# Designing a minibinder for 6-pyruvoyl-tetrahydropterin synthase

The target is 6-pyruvoyl-tetrahydropterin synthase from Fervidicoccus fontis. Its binding site comprises several strand segments and neighboring loops, where a 92-residue minibinder pairs its third strand with the target's backbone.

Target sequence: MSGNISLGRVNKIQVGVENISFDASHYTKSSDGKCENLHGHTFILSVEYEGNFNQESGMVFDFIELKKIIKDVIKDYDHKLILPAKDKENTRIEGEFSLSVKYLDYPAATTEYIALSIFHDIAEKLKGRIKIKLYEGMNNYVVIEGESA

Starting binder: GRRYHDFFLEADENGKPLFVFVAAQAVPPAAPGGLIVIYVYPFPLDLSDEELEAKKRRVLRALREAGISEEDLRRAERILDELIAAIKRLRQ

All structures and binding effects here are computed, not measured. Each design mutates the template, meaning the best binder so far, initially the starting sequence.

## Glu10Lys/Val40Asn

Q: Does Glu10Lys/Val40Asn gain or lose predicted affinity compared with the template?

A: It loses affinity, and its pose is too uncertain to interpret. In the template, first-strand Glu10 lies against target His79 and Phe97, and third-strand Val40 against target Phe97 and Leu99. Either the charge reversal or a polar amide in that greasy spot could be responsible.

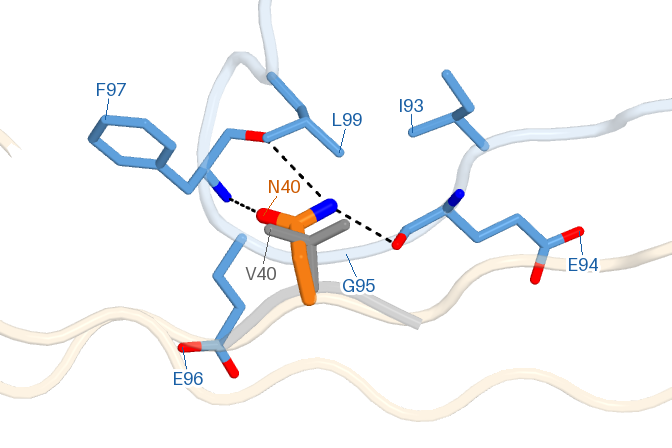
Val40Asn near target Phe97 and Leu99, with the old side chain gray, the new one orange and target residues blue. Only one of the repeated predictions is pictured each time, with dashes for its possible hydrogen bonds; a bond that most other predictions lack is treated as absent in the text.

## Phe8Leu/Pro42Tyr

Q: Does Phe8Leu/Pro42Tyr bring about stronger predicted binding?

A: No, binding weakens, and no reliable pose emerges. First-strand Phe8 ordinarily meets target Ser25 and Leu99, while third-strand Pro42 meets target Glu96 and Phe97. Losing either the aromatic surface or proline's rigidity might matter.

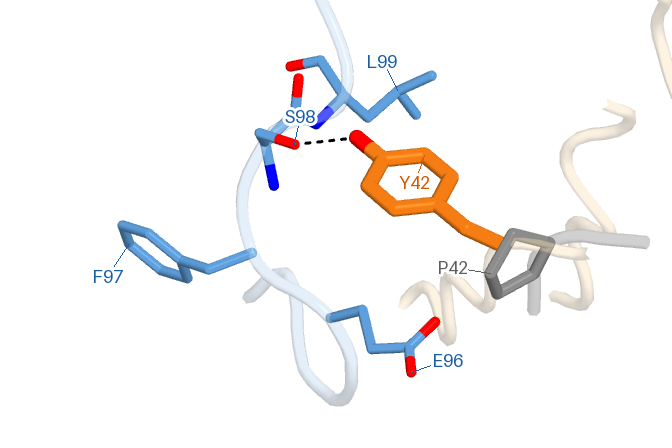
Pro42Tyr beside target Glu96 and Phe97.

## Tyr4Phe/Leu35Arg

Q: Is Tyr4Phe/Leu35Arg worth synthesizing for tighter binding?

A: Probably not; predicted binding looks unchanged. Loop residue Tyr4 rests on target Cys35, Glu36 and Asn37, whereas phenylalanine only grazes target Leu38. On the third strand, Leu35Arg trades target Arg92 for Asn90. Neither original contact appears essential.

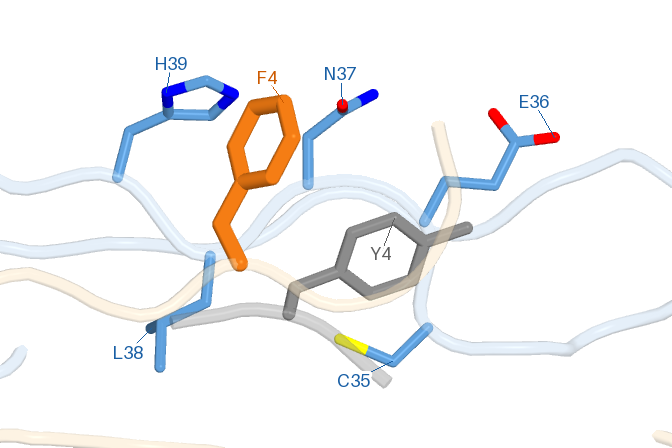
Tyr4Phe near target Cys35 through His39.

## Tyr4Asn/Glu10Asn

Q: Does Tyr4Asn/Glu10Asn outperform the template at binding?

A: Yes, by a large predicted margin, and it becomes the template. Asn4 only brushes target Glu36 and Leu38. Asn10 keeps glutamate's contacts with target His79 and Phe97 and hydrogen-bonds to the His79 backbone, while binder Leu9 loses its bond to that residue. Binder Phe8 also gains target Asp23 and Ala24. A short, neutral amide plausibly suits position 10, although neither mutation can take sole credit.

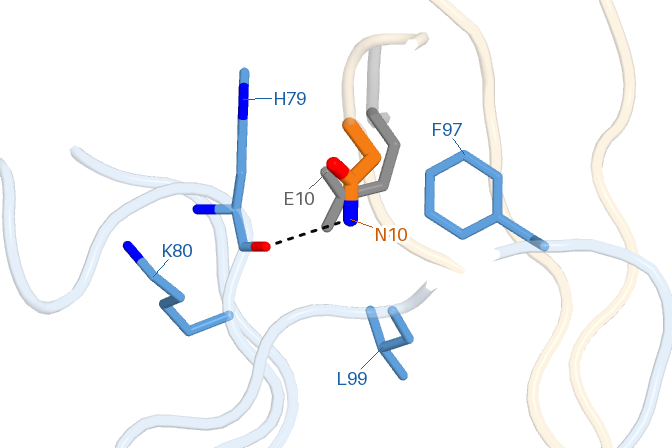
Glu10Asn beside target His79 and Phe97.

## Ile38Val/Tyr41Trp

Q: What happens to predicted affinity with Ile38Val/Tyr41Trp?

A: It is roughly conserved, so the template stays. Both mutations sit on the third strand. Val38 loses target Thr91 but retains Leu81 and the backbone bonds to Arg92 and Glu94. Trp41 leans on target Glu96 as tyrosine does, though binder Lys55 loses its salt bridge there. Preserved strand pairing may cushion these changes.

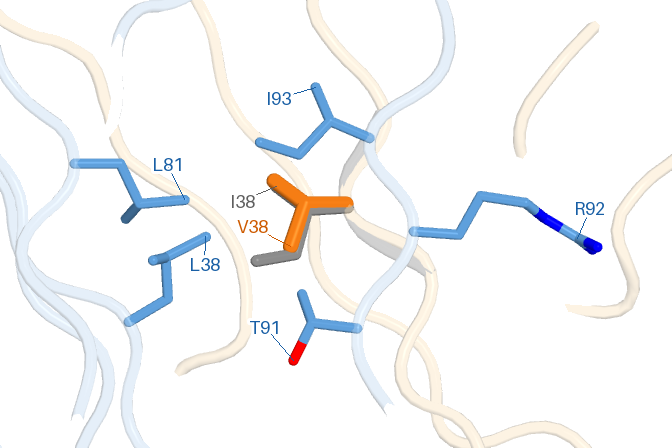
Ile38Val near target Leu81, Thr91 and Arg92.

## Asn10Lys

Q: Is Asn10Lys expected to bind more strongly than the template?

A: No, binding weakens sharply. Lysine still hydrogen-bonds to the target's His79 backbone, but packs against Phe97 and Leu99 instead of His79 and Phe97. Binder Phe8 loses target Asp23, Ala24 and His79. The hydrogen bond alone therefore seems insufficient, and a long, positive side chain may disturb the neighboring ring.

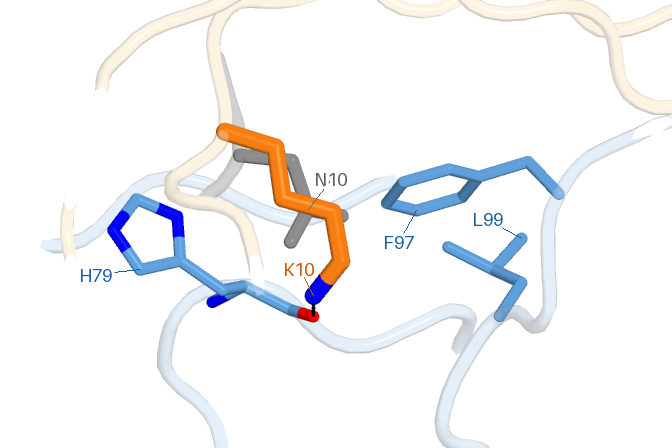
Asn10Lys among target His79, Phe97 and Leu99.

## Ala11Phe/Ala23Gly

Q: Would Ala11Phe/Ala23Gly be worth making to improve affinity?

A: No, it is predicted to bind worse. First-strand Ala11 skims target His79 and Phe97, and phenylalanine packs on His79. Second-strand position 23 hardly reaches target Leu38 with either residue, while binder Phe8 loses target Asp23. Added bulk or glycine's flexibility could be unsettling the sheet.

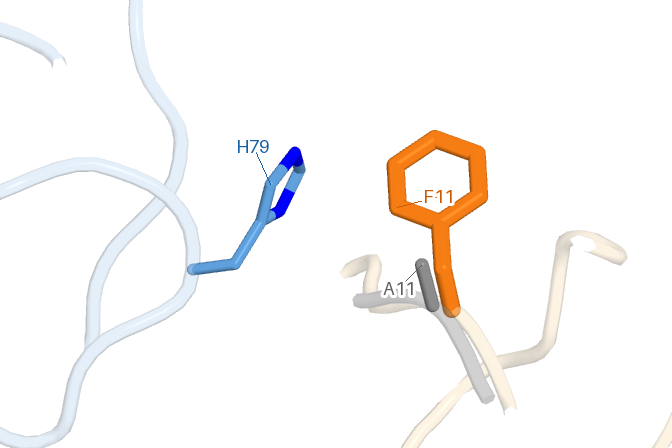
Ala11Phe beside target His79.

## Phe8Leu/Val40Ala

Q: Does Phe8Leu/Val40Ala beat the template in modelled binding?

A: No, it underperforms. Phe8 spans target Asp23, Ala24, Ser25, Gly40, His79, Lys80 and Leu99, of which leucine keeps only Ala24 and Ser25. Ala40 gives up packing on target Ile93 and Phe97 but adds a backbone bond to Phe97. Binder Asn10 also loses its hydrogen bond. The reduced coverage at position 8 is a plausible cause.

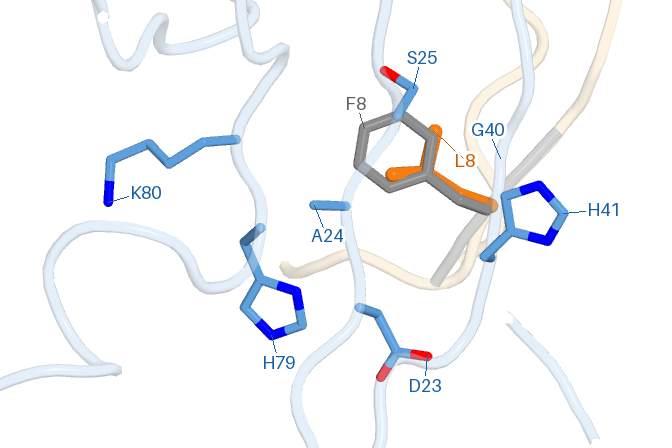
Phe8Leu near target Asp23, Ala24, Ser25, His79 and Lys80.

## Ala24Leu/Val40Ala

Q: Does predicted affinity rise or fall with Ala24Leu/Val40Ala?

A: It rises, and this design becomes the template. On the binder's second strand, Leu24 keeps alanine's contacts with target Tyr27 and Leu38 and extends to Glu36, perhaps filling spare room. Ala40 again trades packing for a backbone bond to target Phe97. Since this design and the previous one share Val40Ala, their difference points to Phe8Leu, Ala24Leu or both. Alanine's own contribution remains unknown.

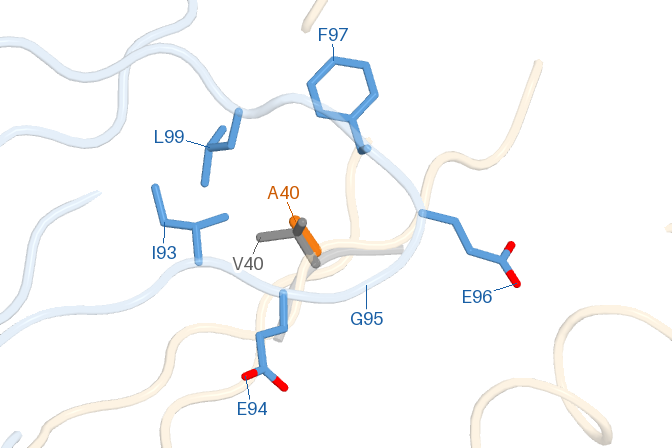
Val40Ala alongside target Ile93 through Phe97 and Leu99.

## Leu18Val/Val37Ala

Q: Does Leu18Val/Val37Ala lead to stronger computed binding?

A: No, binding is much weaker. Second-strand Val18 touches target Phe97 as leucine does, but third-strand Ala37 loses valine's contact with target Glu94 and scarcely reaches Arg92. Binder Arg2 also approaches the like-charged target Lys34. Trimming both hydrophobic side chains may loosen the sheet, as alanine favors strands less than valine does.

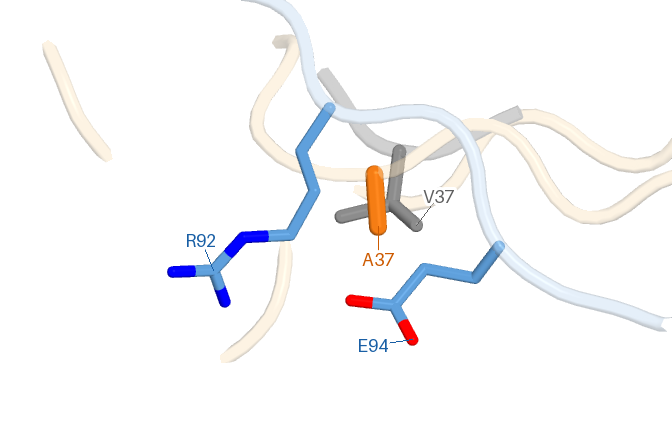
Val37Ala near target Arg92 and Glu94.

## Leu9Ile/Ala11Gly

Q: Is Leu9Ile/Ala11Gly a good candidate to synthesize for tighter binding?

A: No, its predicted binding is far worse. Ile9 retains target Asp23 and gains a backbone bond to target His79, while Gly11 remains as peripheral as alanine. Binder Phe8 loses target Asp23, but these small shifts hardly explain the drop. Glycine may destabilize the first strand.

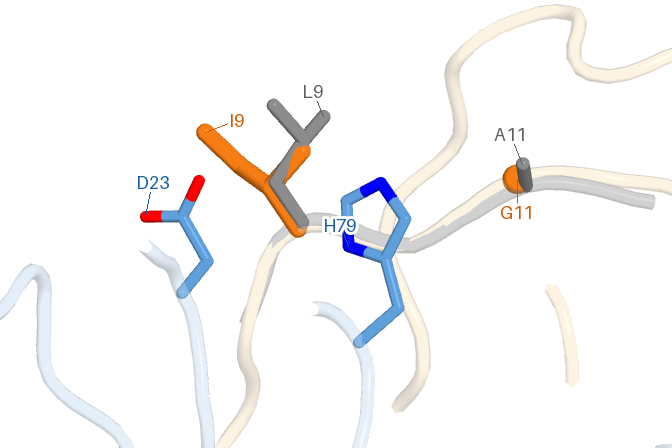
Leu9Ile and Ala11Gly near target Asp23 and His79.

## Val22Met

Q: Is Val22Met predicted to outperform the template?

A: Yes, it outperforms and is carried forward. Second-strand Val22 touches only target Leu38, whereas methionine also reaches target Ser25 and Leu99. Its longer, flexible, nonpolar side chain probably fills space between the leucines that valine leaves open.

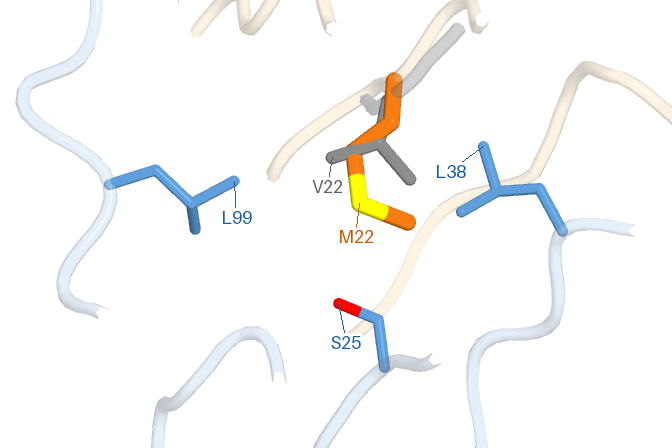
Val22Met among target Ser25, Leu38 and Leu99.

## Ile36Tyr

Q: Does Ile36Tyr gain or lose affinity in the prediction?

A: Neither; affinity is about the same, and the template keeps isoleucine. Tyrosine preserves the third strand's backbone bonds to target Asn90 and Arg92. It adds a hydrogen bond to target Glu36 but loses packing on target Tyr27, so the polar gain may simply offset the hydrophobic loss.

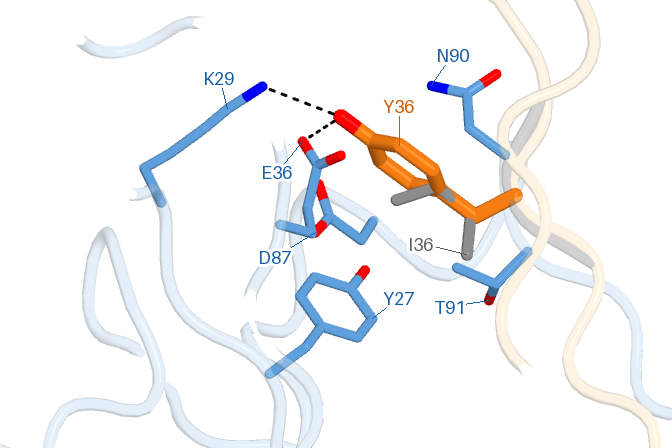
Ile36Tyr near target Tyr27, Glu36 and Asn90.

## Phe7Gln

Q: Does Phe7Gln strengthen predicted binding?

A: No, binding weakens. Either residue at this first-strand position only grazes target Gly40, so direct contacts do not explain the result. Binder Met22 loses target Leu99, suggesting that the ring might support the binder's own fold in a way polar glutamine cannot.

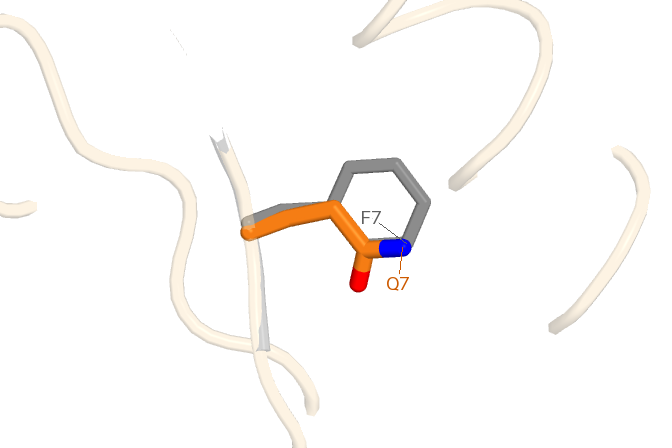
Phe7Gln, with no target residue close enough to draw.

## Arg3Val/Tyr39Phe

Q: Is Arg3Val/Tyr39Phe worth making if the goal is higher affinity?

A: No, it is expected to bind far worse. Loop residue Arg3 forms backbone hydrogen bonds with target Asn37 and Leu38, whereas valine holds no lasting contact. Third-strand Phe39 still lies against target Glu94, as tyrosine does. The binder shifts, and its Asn10 leaves target Phe97. Losing the loop's anchor is a likely cause, though removing the tyrosine hydroxyl could contribute.

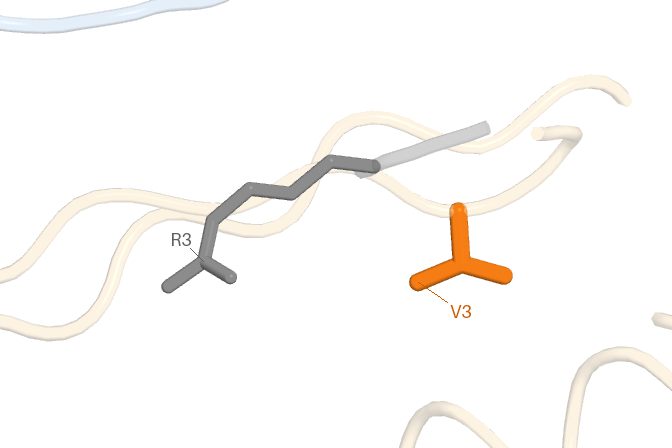
Arg3Val, with the old binder overlaid on the new pose and no target residue close enough to draw.

## The best design

The best design carries Tyr4Asn/Glu10Asn/Val22Met/Ala24Leu/Val40Ala. It has a confidently modelled interface and is predicted to bind far better than the starting binder.

Final binder: GRRNHDFFLNADENGKPLFVFMALQAVPPAAPGGLIVIYAYPFPLDLSDEELEAKKRRVLRALREAGISEEDLRRAERILDELIAAIKRLRQ

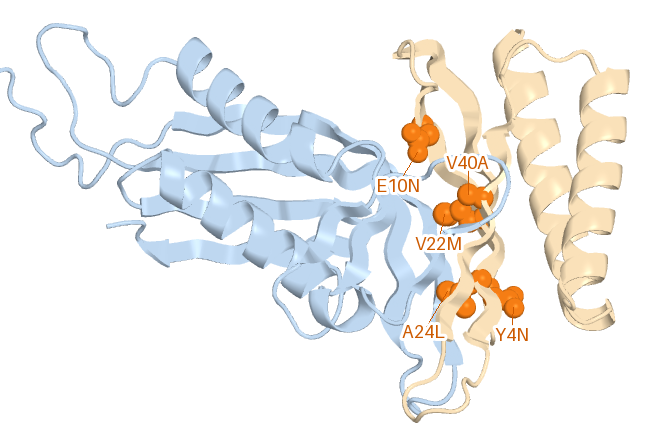
The final complex, with the target pale blue, the binder pale orange and side chains that differ from the start as orange spheres.

## What this target wants

The predictions favor a binder whose residues 36, 38 and 40 pair with the target backbone between Asn90 and Phe97. Conservative changes at binder positions 38 and 41 appear tolerated together, as does tyrosine at 36. The binder's helical Lys55 and Arg58 form salt bridges with target Glu96.

Beside that pairing, the models favor hydrophobic coverage: an aromatic ring at binder position 8, methionine at 22 reaching target Leu38 and Leu99, and probably leucine at 24 against target Tyr27. They prefer asparagine to lysine at binder position 10, although its hydrogen bond to target His79 does not persist in the final model. Binder Phe7 is worth retaining, and probably Arg3 and Val37 too.

The clearest mutations to avoid are Asn10Lys and Phe7Gln. Strand glycines, Val40Asn, Pro42Tyr and smaller side chains at binder positions 8, 18 and 37 also accompany weaker predicted binding, but the evidence against each comes only from paired mutations.